Researcher: How does an antibody grip a largely helical surface where small hydrophobic side chains lie among amides and charges? Covering the greasy parts also takes water away from polar groups, which then need partners. That is the problem at this site on nitrogen regulatory protein P-II from Bacillota.

The target sequence is: MQVLFLVLHKVEKLDDLLVVLQNNGITGGTIIESKGMINTLKSNNNFIIESLKIFLEDPREASKTLFFILEKEKVEIARKVIDEALGGINNPNTGIMFGFDLAFVDGLNN

The starting antibody Fv is: VH: QVQLVQSGAEVKKPGASVKVSCKASGYTFTSYFLHWVRQAPGQGLEWMGWIDPFNGNTNYAQKVQGRVTMTADTSTSTAYMDLRSLRSDDTAVYYCARNEYYIGIAVWGQGTTVTVSS VL: DIVMTQTPLSLSVTPGQPASISCKSSQSLQVSPTFNLLYWYLQKPGQPPQLLIYEASKRASGVPDRFSGSGSGTDFTLKISRVEAEDVGIYYCMQTYQPPYTFGQGTKVEIK

Predicted structure:
Amino acid sequence: MQVLFLVLHKVEKLDDLLVVLQNNGITGGTIIESKGMINTLKSNNNFIIESLKIFLEDPREASKTLFFILEKEKVEIARKVIDEALGGINNPNTGIMFGFDLAFVDGLNN
Amino acid sequence: QVQLVQSGAEVKKPGASVKVSCKASGYTFTSYFLHWVRQAPGQGLEWMGWIDPFNGNTNYAQKVQGRVTMTADTSTSTAYMDLRSLRSDDTAVYYCARNEYYIGIAVWGQGTTVTVSS
Amino acid sequence: DIVMTQTPLSLSVTPGQPASISCKSSQSLQVSPTFNLLYWYLQKPGQPPQLLIYEASKRASGVPDRFSGSGSGTDFTLKISRVEAEDVGIYYCMQTYQPPYTFGQGTKVEIK
Repeated sequence: MQVLFLVLHKVEKLDDLLVVLQNNGITGGTIIESKGMINTLKSNNNFIIESLKIFLEDPREASKTLFFILEKEKVEIARKVIDEALGGINNPNTGIMFGFDLAFVDGLNN
Repeated sequence: QVQLVQSGAEVKKPGASVKVSCKASGYTFTSYFLHWVRQAPGQGLEWMGWIDPFNGNTNYAQKVQGRVTMTADTSTSTAYMDLRSLRSDDTAVYYCARNEYYIGIAVWGQGTTVTVSS
Repeated sequence: DIVMTQTPLSLSVTPGQPASISCKSSQSLQVSPTFNLLYWYLQKPGQPPQLLIYEASKRASGVPDRFSGSGSGTDFTLKISRVEAEDVGIYYCMQTYQPPYTFGQGTKVEIK
């Protein structure tokens, strides 16, 4: 069993991602609101951050973080379909995806 | 190698119910959604819903919501579609079909003819 | 519900000649520029449907290269470069962009 995390910056794609994941039998994800460190600094009206806002060009204040507890085979499926649905995860302002092994899982069959 | 084998033809009266079975083999039953699709005589294909055999979750088409129950028995690798309060316009061939990752609905059962007549 | 409209509904083709089937959806099926949730099926007489094309343009395993799919958004096309006798049947487009998943009305292809 692994955990797959997606920090989604391109939040307008969330509904499309959920459709594609469901079409591939992946429905048990958790979605939380998140905020990048630089966006938090912009919110505090620091004059140095005011100068950086011009260069960042992204007015969005929030992102979404999704995580999934999946078998290794399904993690590979999820990674591929997420990448395709986003038009390439490595494109600017899209998101970050990572995962790790779980030592144990309780409560999965609820 | 992957196979979906369905139960035999059924003849029913209006108001009765029918339960069609779909026995799966050649793969891990709980790893893939199963879909039910029907086709009335001389008509096109109509999606009825899916079931996730891992947890029993379902998604039903609104047209059949309230009359259909889809279940899965993991001990026998068999899915069931139970359609209640049958009407003459439920006369159709009923297919189970398995989702393939990335590809979509790709493996189909042979179909089960259900005839509803008075 | 997403309505899928196929044209023509019937097609009579001389063996060896090309065939083309159009499918239009009532809303966009596009997830990303090269990723559309549109599928093509062939139902041969007396058989269940078989998948030909997934993601608008990708051939399923074992499908001959005379079959090709194209299009994006709301407009999609299936082409058969040279129709053979075993290609006879009813062709359906289908979408999985949102439940209920819906099919086109079907296009019957016959040999002239």

Modeller: Every structure and every effect on binding here is a computational judgement of a predicted interface, not a measurement. H: and L: mark the binder's heavy and light chains, and target residues have no prefix. Numbering runs sequentially along each chain, without an antibody scheme.

Researcher: Our reference, the best design so far, begins as that Fv. What does H:N59Y+H:Y101T+H:Y102E do?

Modeller: It is a far poorer predicted binder, with no reliable placement on the target. In the reference, H:N59 grazes Q22, H:Y101 rests against N24 and I77, and H:Y102 covers I77, K80 and V81. Removing both rings and bringing charge to that patch may be costly, but the mutations cannot be judged separately.

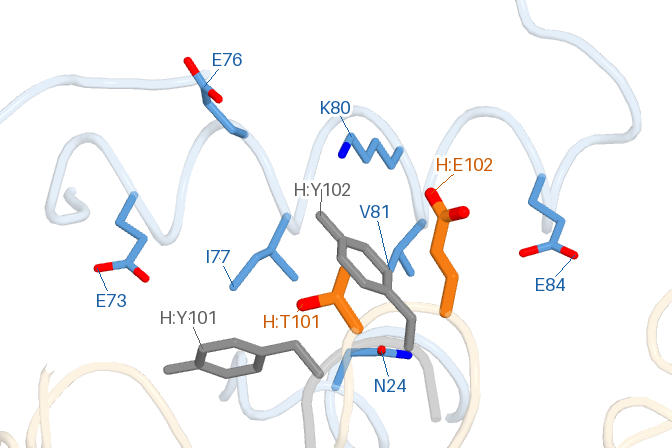
H:Y102E and H:Y101T are shown near N24, I77, K80 and V81, with old side chains gray, new ones orange and target residues blue. In every panel, a dashed line is a polar contact in that particular model; only those that persist from model to model count as bonds in the text.

Researcher: And H:F54D+H:Y101F+L:P99M?

Modeller: Predicted binding is about the same, so the reference stays. H:F101 keeps the contacts with N24 and I77, suggesting the hydroxyl is dispensable. H:D54 loses a faint touch on N109, L:M99 meets Q22 more fully, and the H:S31 backbone gains a hydrogen bond to K74.

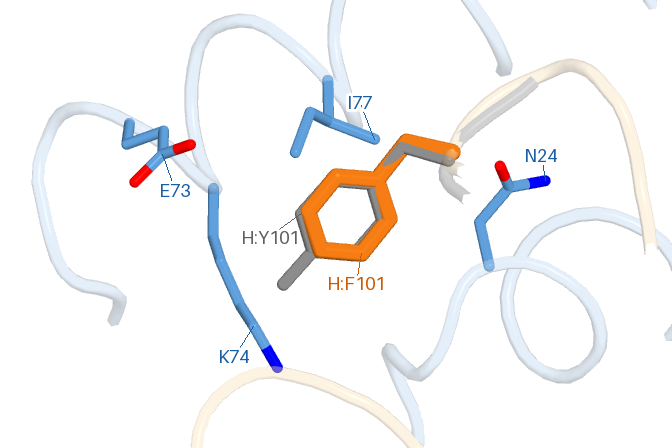
H:Y101F is shown with N24, E73, K74 and I77.

Researcher: What about H:Y102L alone?

Modeller: The modelled interface holds level, and the mutation is not kept. Leucine preserves the backbone hydrogen bond to N24 and contact with K80 and V81. It loses I77, while L:S32 loses its bond to E84. The ring itself seems unnecessary.

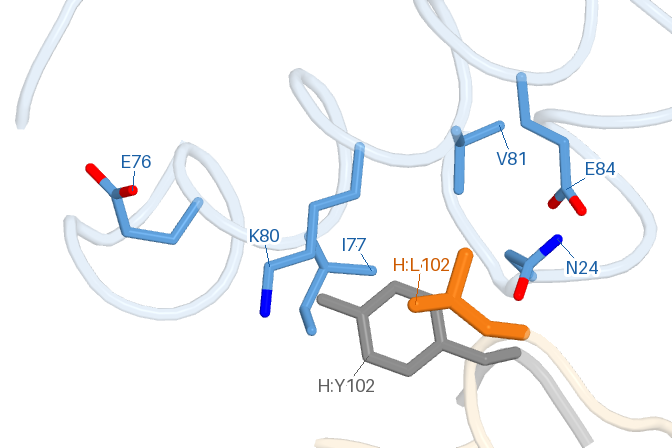
H:Y102L is shown with N24, I77, K80 and V81.

Researcher: How does H:Y101L+L:V31A+L:Y101F fare?

Modeller: It is predicted to bind far worse, and no dependable complex emerges. Alanine trims the valine that meets V20 and A85, phenylalanine lacks the hydroxyl that L:Y101 can offer N23, and leucine replaces the ring beside I77. Any of these could contribute.

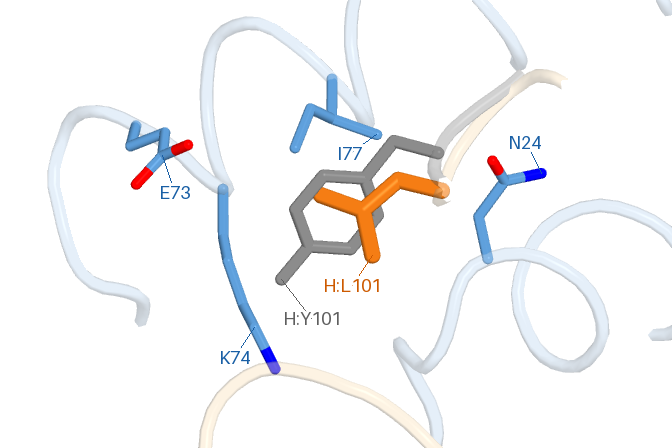
H:Y101L is overlaid on the earlier design's pose, beside N24, K74 and I77.

Researcher: What happens with L:T96F?

Modeller: The modelled interface deteriorates. Threonine hydrogen-bonds to N23 through both backbone and side chain. Phenylalanine keeps the backbone bond but can only lean its ring against N23, probably a poor exchange for an amide that needs polar partners.

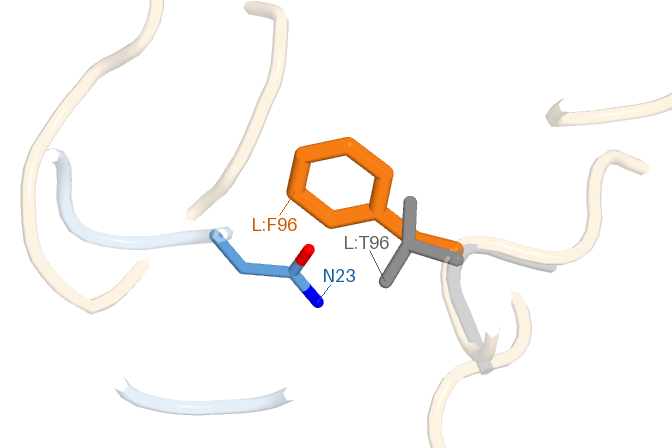
L:T96F is shown beside N23.

Researcher: And L:S32L?

Modeller: Predicted binding hardly moves, so serine stays. Leucine trades the bond to the E84 backbone for contact with K13, D16 and A85 and a backbone bond to D16. Nearby, L:V31 lets go of K13 and A85, and L:Y97 loses its bond to D16, so gains and losses may cancel.

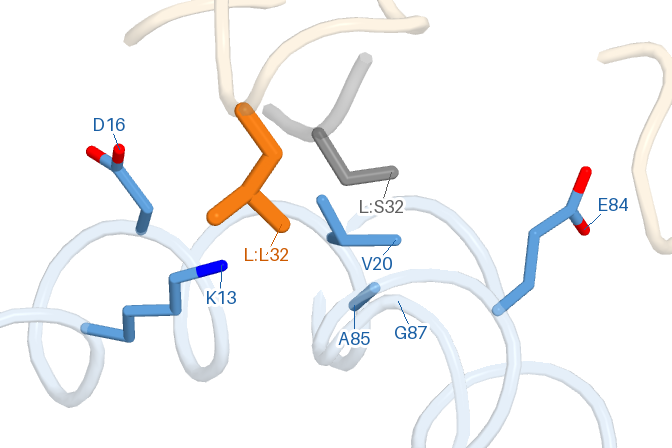
L:S32L is shown with K13, D16, E84 and A85.

Researcher: What comes of H:I103T+L:V31L+L:Y97L?

Modeller: This variant is a much poorer predicted binder and cannot be placed with confidence. H:I103 has no stable target contact in the reference. Leucine cannot replace the L:Y97 hydrogen bond to D16, and L:L31 might crowd V20 and A85, but neither cause is isolated.

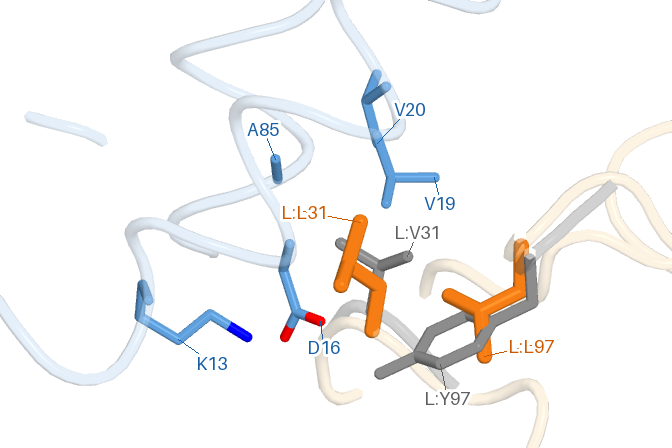
L:V31L and L:Y97L are overlaid on the earlier design's pose, near K13, D16, V20 and A85.

Researcher: How about H:F33L?

Modeller: The modelled interface improves, making this the new reference. Leucine lies against G25 just as phenylalanine does, but H:W50 and H:D52 now reach T27, the aspartate with a hydrogen bond. The smaller side chain plausibly lets its neighbours settle closer to this target loop.

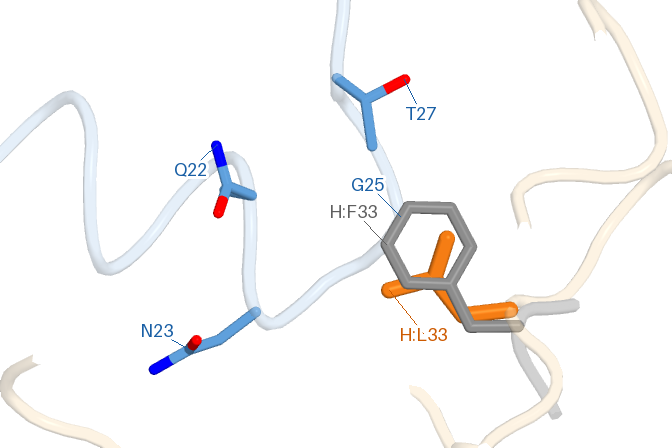
H:F33L is shown with Q22, N23, G25 and T27.

Researcher: On that background, what does H:N99Q do?

Modeller: It is predicted to bind worse. Asparagine bonds to the N23 backbone, and glutamine reaches the Q22 backbone too. Despite this and other added contacts, H:N55 loses its bond to T27, H:Y102 leaves V81, and L:V31 loses its bond to K13. The extra length may shift the whole fit.

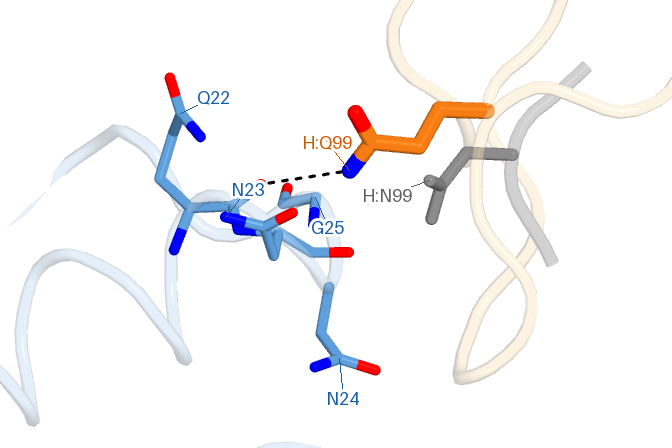
H:N99Q is shown with Q22, N23, N24 and G25.

Researcher: And L:F35M?

Modeller: This is a better predicted binder and becomes the reference. Methionine covers the same V20, E84 and A85, while L:S32 gains contact with A85, L:Y97 with D16, and H:Y101 with K74. A flexible hydrophobic chain may follow these helices more closely than a rigid ring.

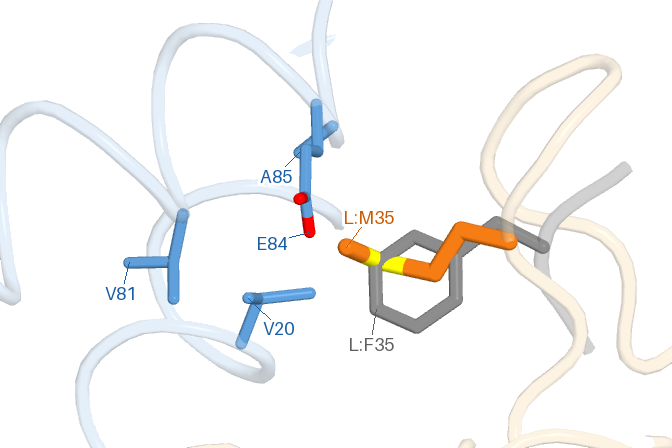
L:F35M is shown with V20, V81, E84 and A85.

Researcher: What does H:F54Y change?

Modeller: The modelled interface is about as good as before, so the reference stands. Phenylalanine sits against L108, whereas tyrosine only brushes M1, E71 and L108, and H:Y101 loses K74. The added hydroxyl finds no steady partner.

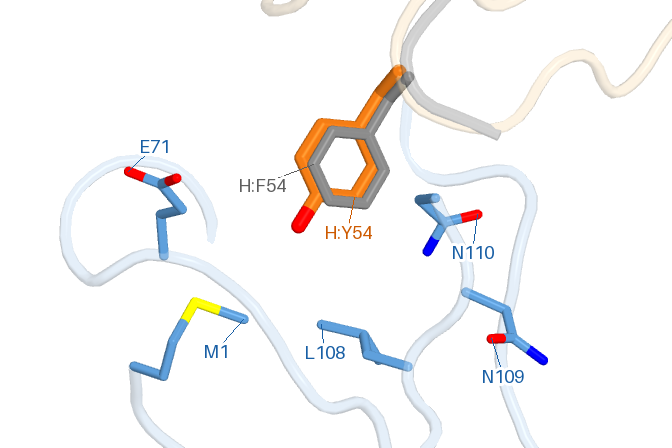
H:F54Y is shown with M1, E71, L108 and N109.

Researcher: And H:Y101P?

Modeller: Predicted binding is essentially unchanged, and tyrosine stays. Proline gives up K74 but still meets I77, which suggests that a compact nonpolar contact can suffice here.

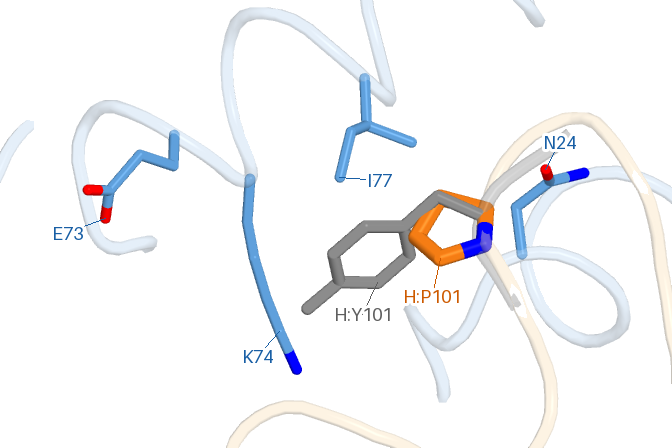
H:Y101P is shown with N24, K74 and I77.

Researcher: How does H:S31D fare?

Modeller: It makes a poorer predicted binder. A glancing contact with K74 becomes one with I77, with no salt bridge to the lysine, and H:F54 comes away from L108. Such small changes do not clearly explain the decline.

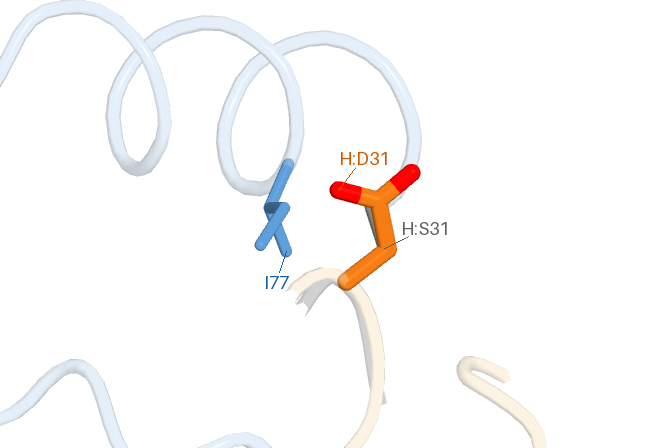
H:S31D is shown near I77, with the old binder overlaid on the new pose.

Researcher: What about H:L33F+H:Y101L+L:S32E?

Modeller: The modelled interface deteriorates. L:E32 swaps the E84 backbone bond for a salt bridge to K13, H:L101 touches E73 and I77 instead of K74 and I77, and hydrogen bonds appear elsewhere. H:F33 still meets G25 and T27, but H:W50 and H:D52 lose T27. That mirrors the earlier single mutation, so the restored ring is a plausible contributor.

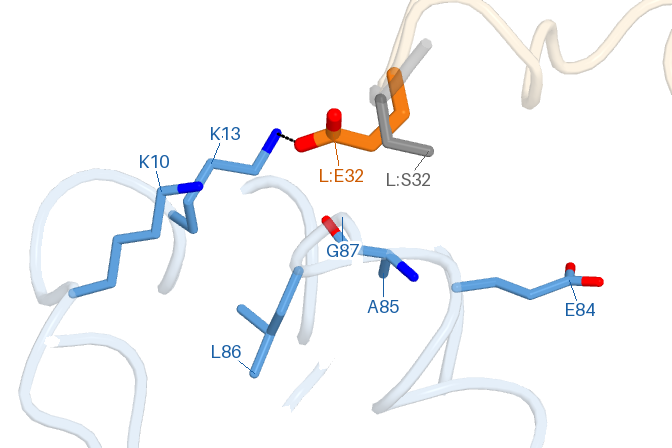
L:S32E is shown with K13, E84, A85 and G87.

Researcher: And H:L34I+H:F54Y+L:Y97R?

Modeller: It is predicted to bind better, and all three mutations enter the reference. L:R97 forms a salt bridge with D16 where tyrosine offers a hydrogen bond. Neither residue at H:34 steadily touches the target, H:Y54 only skims M1, L108 and N109, and H:N99 loses its bond to N23. Charge pairing is an appealing explanation, since H:F54Y alone is neutral, but an indirect effect of H:L34I remains possible.

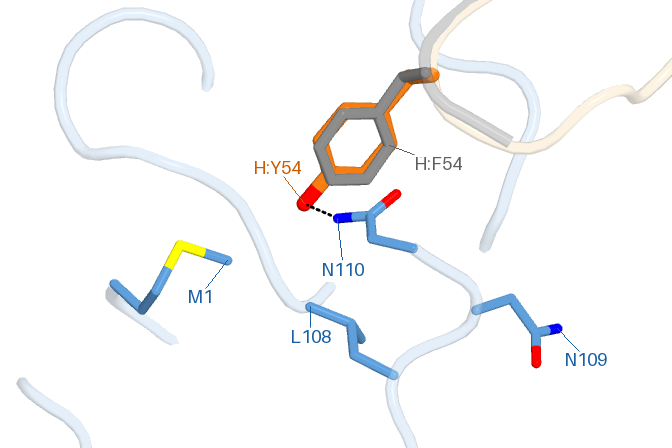
H:F54Y is shown with M1, L108, N109 and N110.

Researcher: What does L:P33E do?

Modeller: Predicted binding stays level, and the mutation is left behind. Neither proline nor glutamate makes lasting contact with the target, so the charge apparently has nothing to work on.

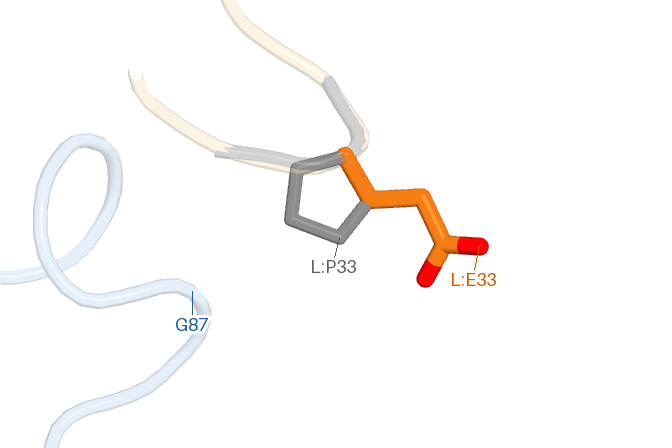
L:P33E is shown with G87.

Researcher: And L:Y101Q?

Modeller: It is a comparable predicted binder, so the reference holds. Glutamine loses the tyrosine's hydrogen bond and merely grazes N23, but H:N99 regains its bond to that residue's backbone and H:L33 reaches T27, perhaps compensating.

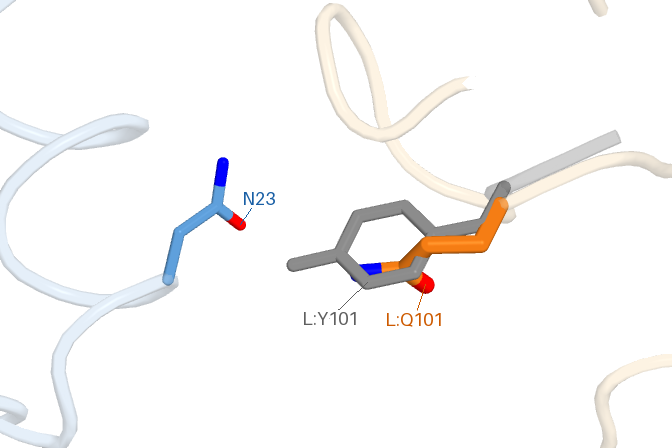
L:Y101Q is shown beside N23.

Researcher: How about L:M35F+L:R97Y+L:Y101P?

Modeller: The modelled interface deteriorates sharply, and the binder sits differently. L:F35 touches D16 and V20, abandoning E84 and A85. L:Y97 and L:P101 make no stable contact, so their links to D16 and N23 vanish. The reversions restore residues compatible with the starting pose, which casts suspicion on proline without isolating it.

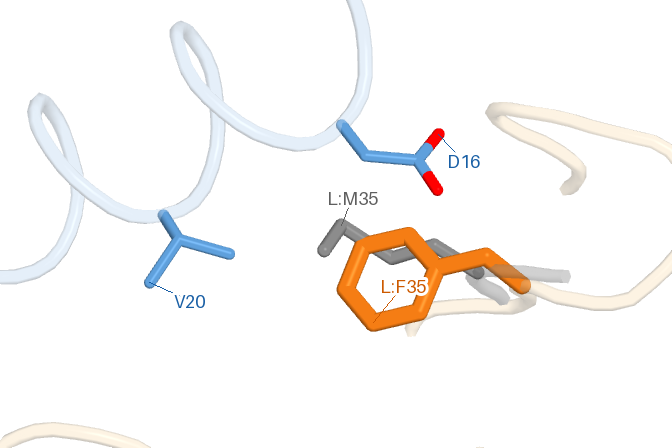
L:M35F is shown with D16 and V20, with the old binder overlaid on the new pose.

Researcher: Which design is best overall?

Modeller: The one carrying H:F33L+H:L34I+H:F54Y+L:F35M+L:Y97R. It is predicted to bind far better than the start, although confidence in its modelled interface is only moderate.

Its sequence is: VH: QVQLVQSGAEVKKPGASVKVSCKASGYTFTSYLIHWVRQAPGQGLEWMGWIDPYNGNTNYAQKVQGRVTMTADTSTSTAYMDLRSLRSDDTAVYYCARNEYYIGIAVWGQGTTVTVSS VL: DIVMTQTPLSLSVTPGQPASISCKSSQSLQVSPTMNLLYWYLQKPGQPPQLLIYEASKRASGVPDRFSGSGSGTDFTLKISRVEAEDVGIYYCMQTRQPPYTFGQGTKVEIK

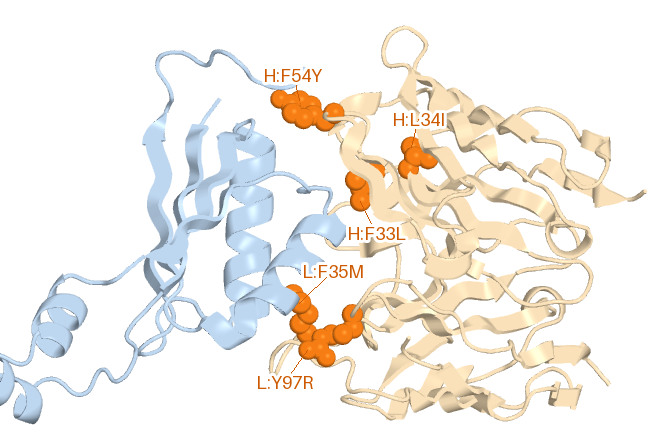
The whole final complex is shown with the target pale blue, the binder pale orange and side chains that differ from the start as orange spheres.

Researcher: So what does this target want from a binder?

Modeller: The predictions favor well-fitted hydrophobic side chains with polar partners alongside. Leucine is preferred to phenylalanine at H:33 over G25, with H:W50, H:D52, H:N55 and H:N57 engaging T27. Methionine is preferred at L:35, joining L:V31 over V20 and A85. Tyrosine or leucine at H:102 covers K80 and V81 while its backbone bonds to N24, and tyrosine or proline serves at H:101 against I77. Among polar contacts, they favor threonine at L:96 for N23 and, less certainly, arginine at L:97 opposite D16. Tyrosine and glutamine both suit L:101.

They disfavor a bulky ring at L:96, a longer amide at H:99 and aspartate at H:31. Above all, they argue against replacing several central contacts at once, as every variant that loses or changes the predicted binding pose does.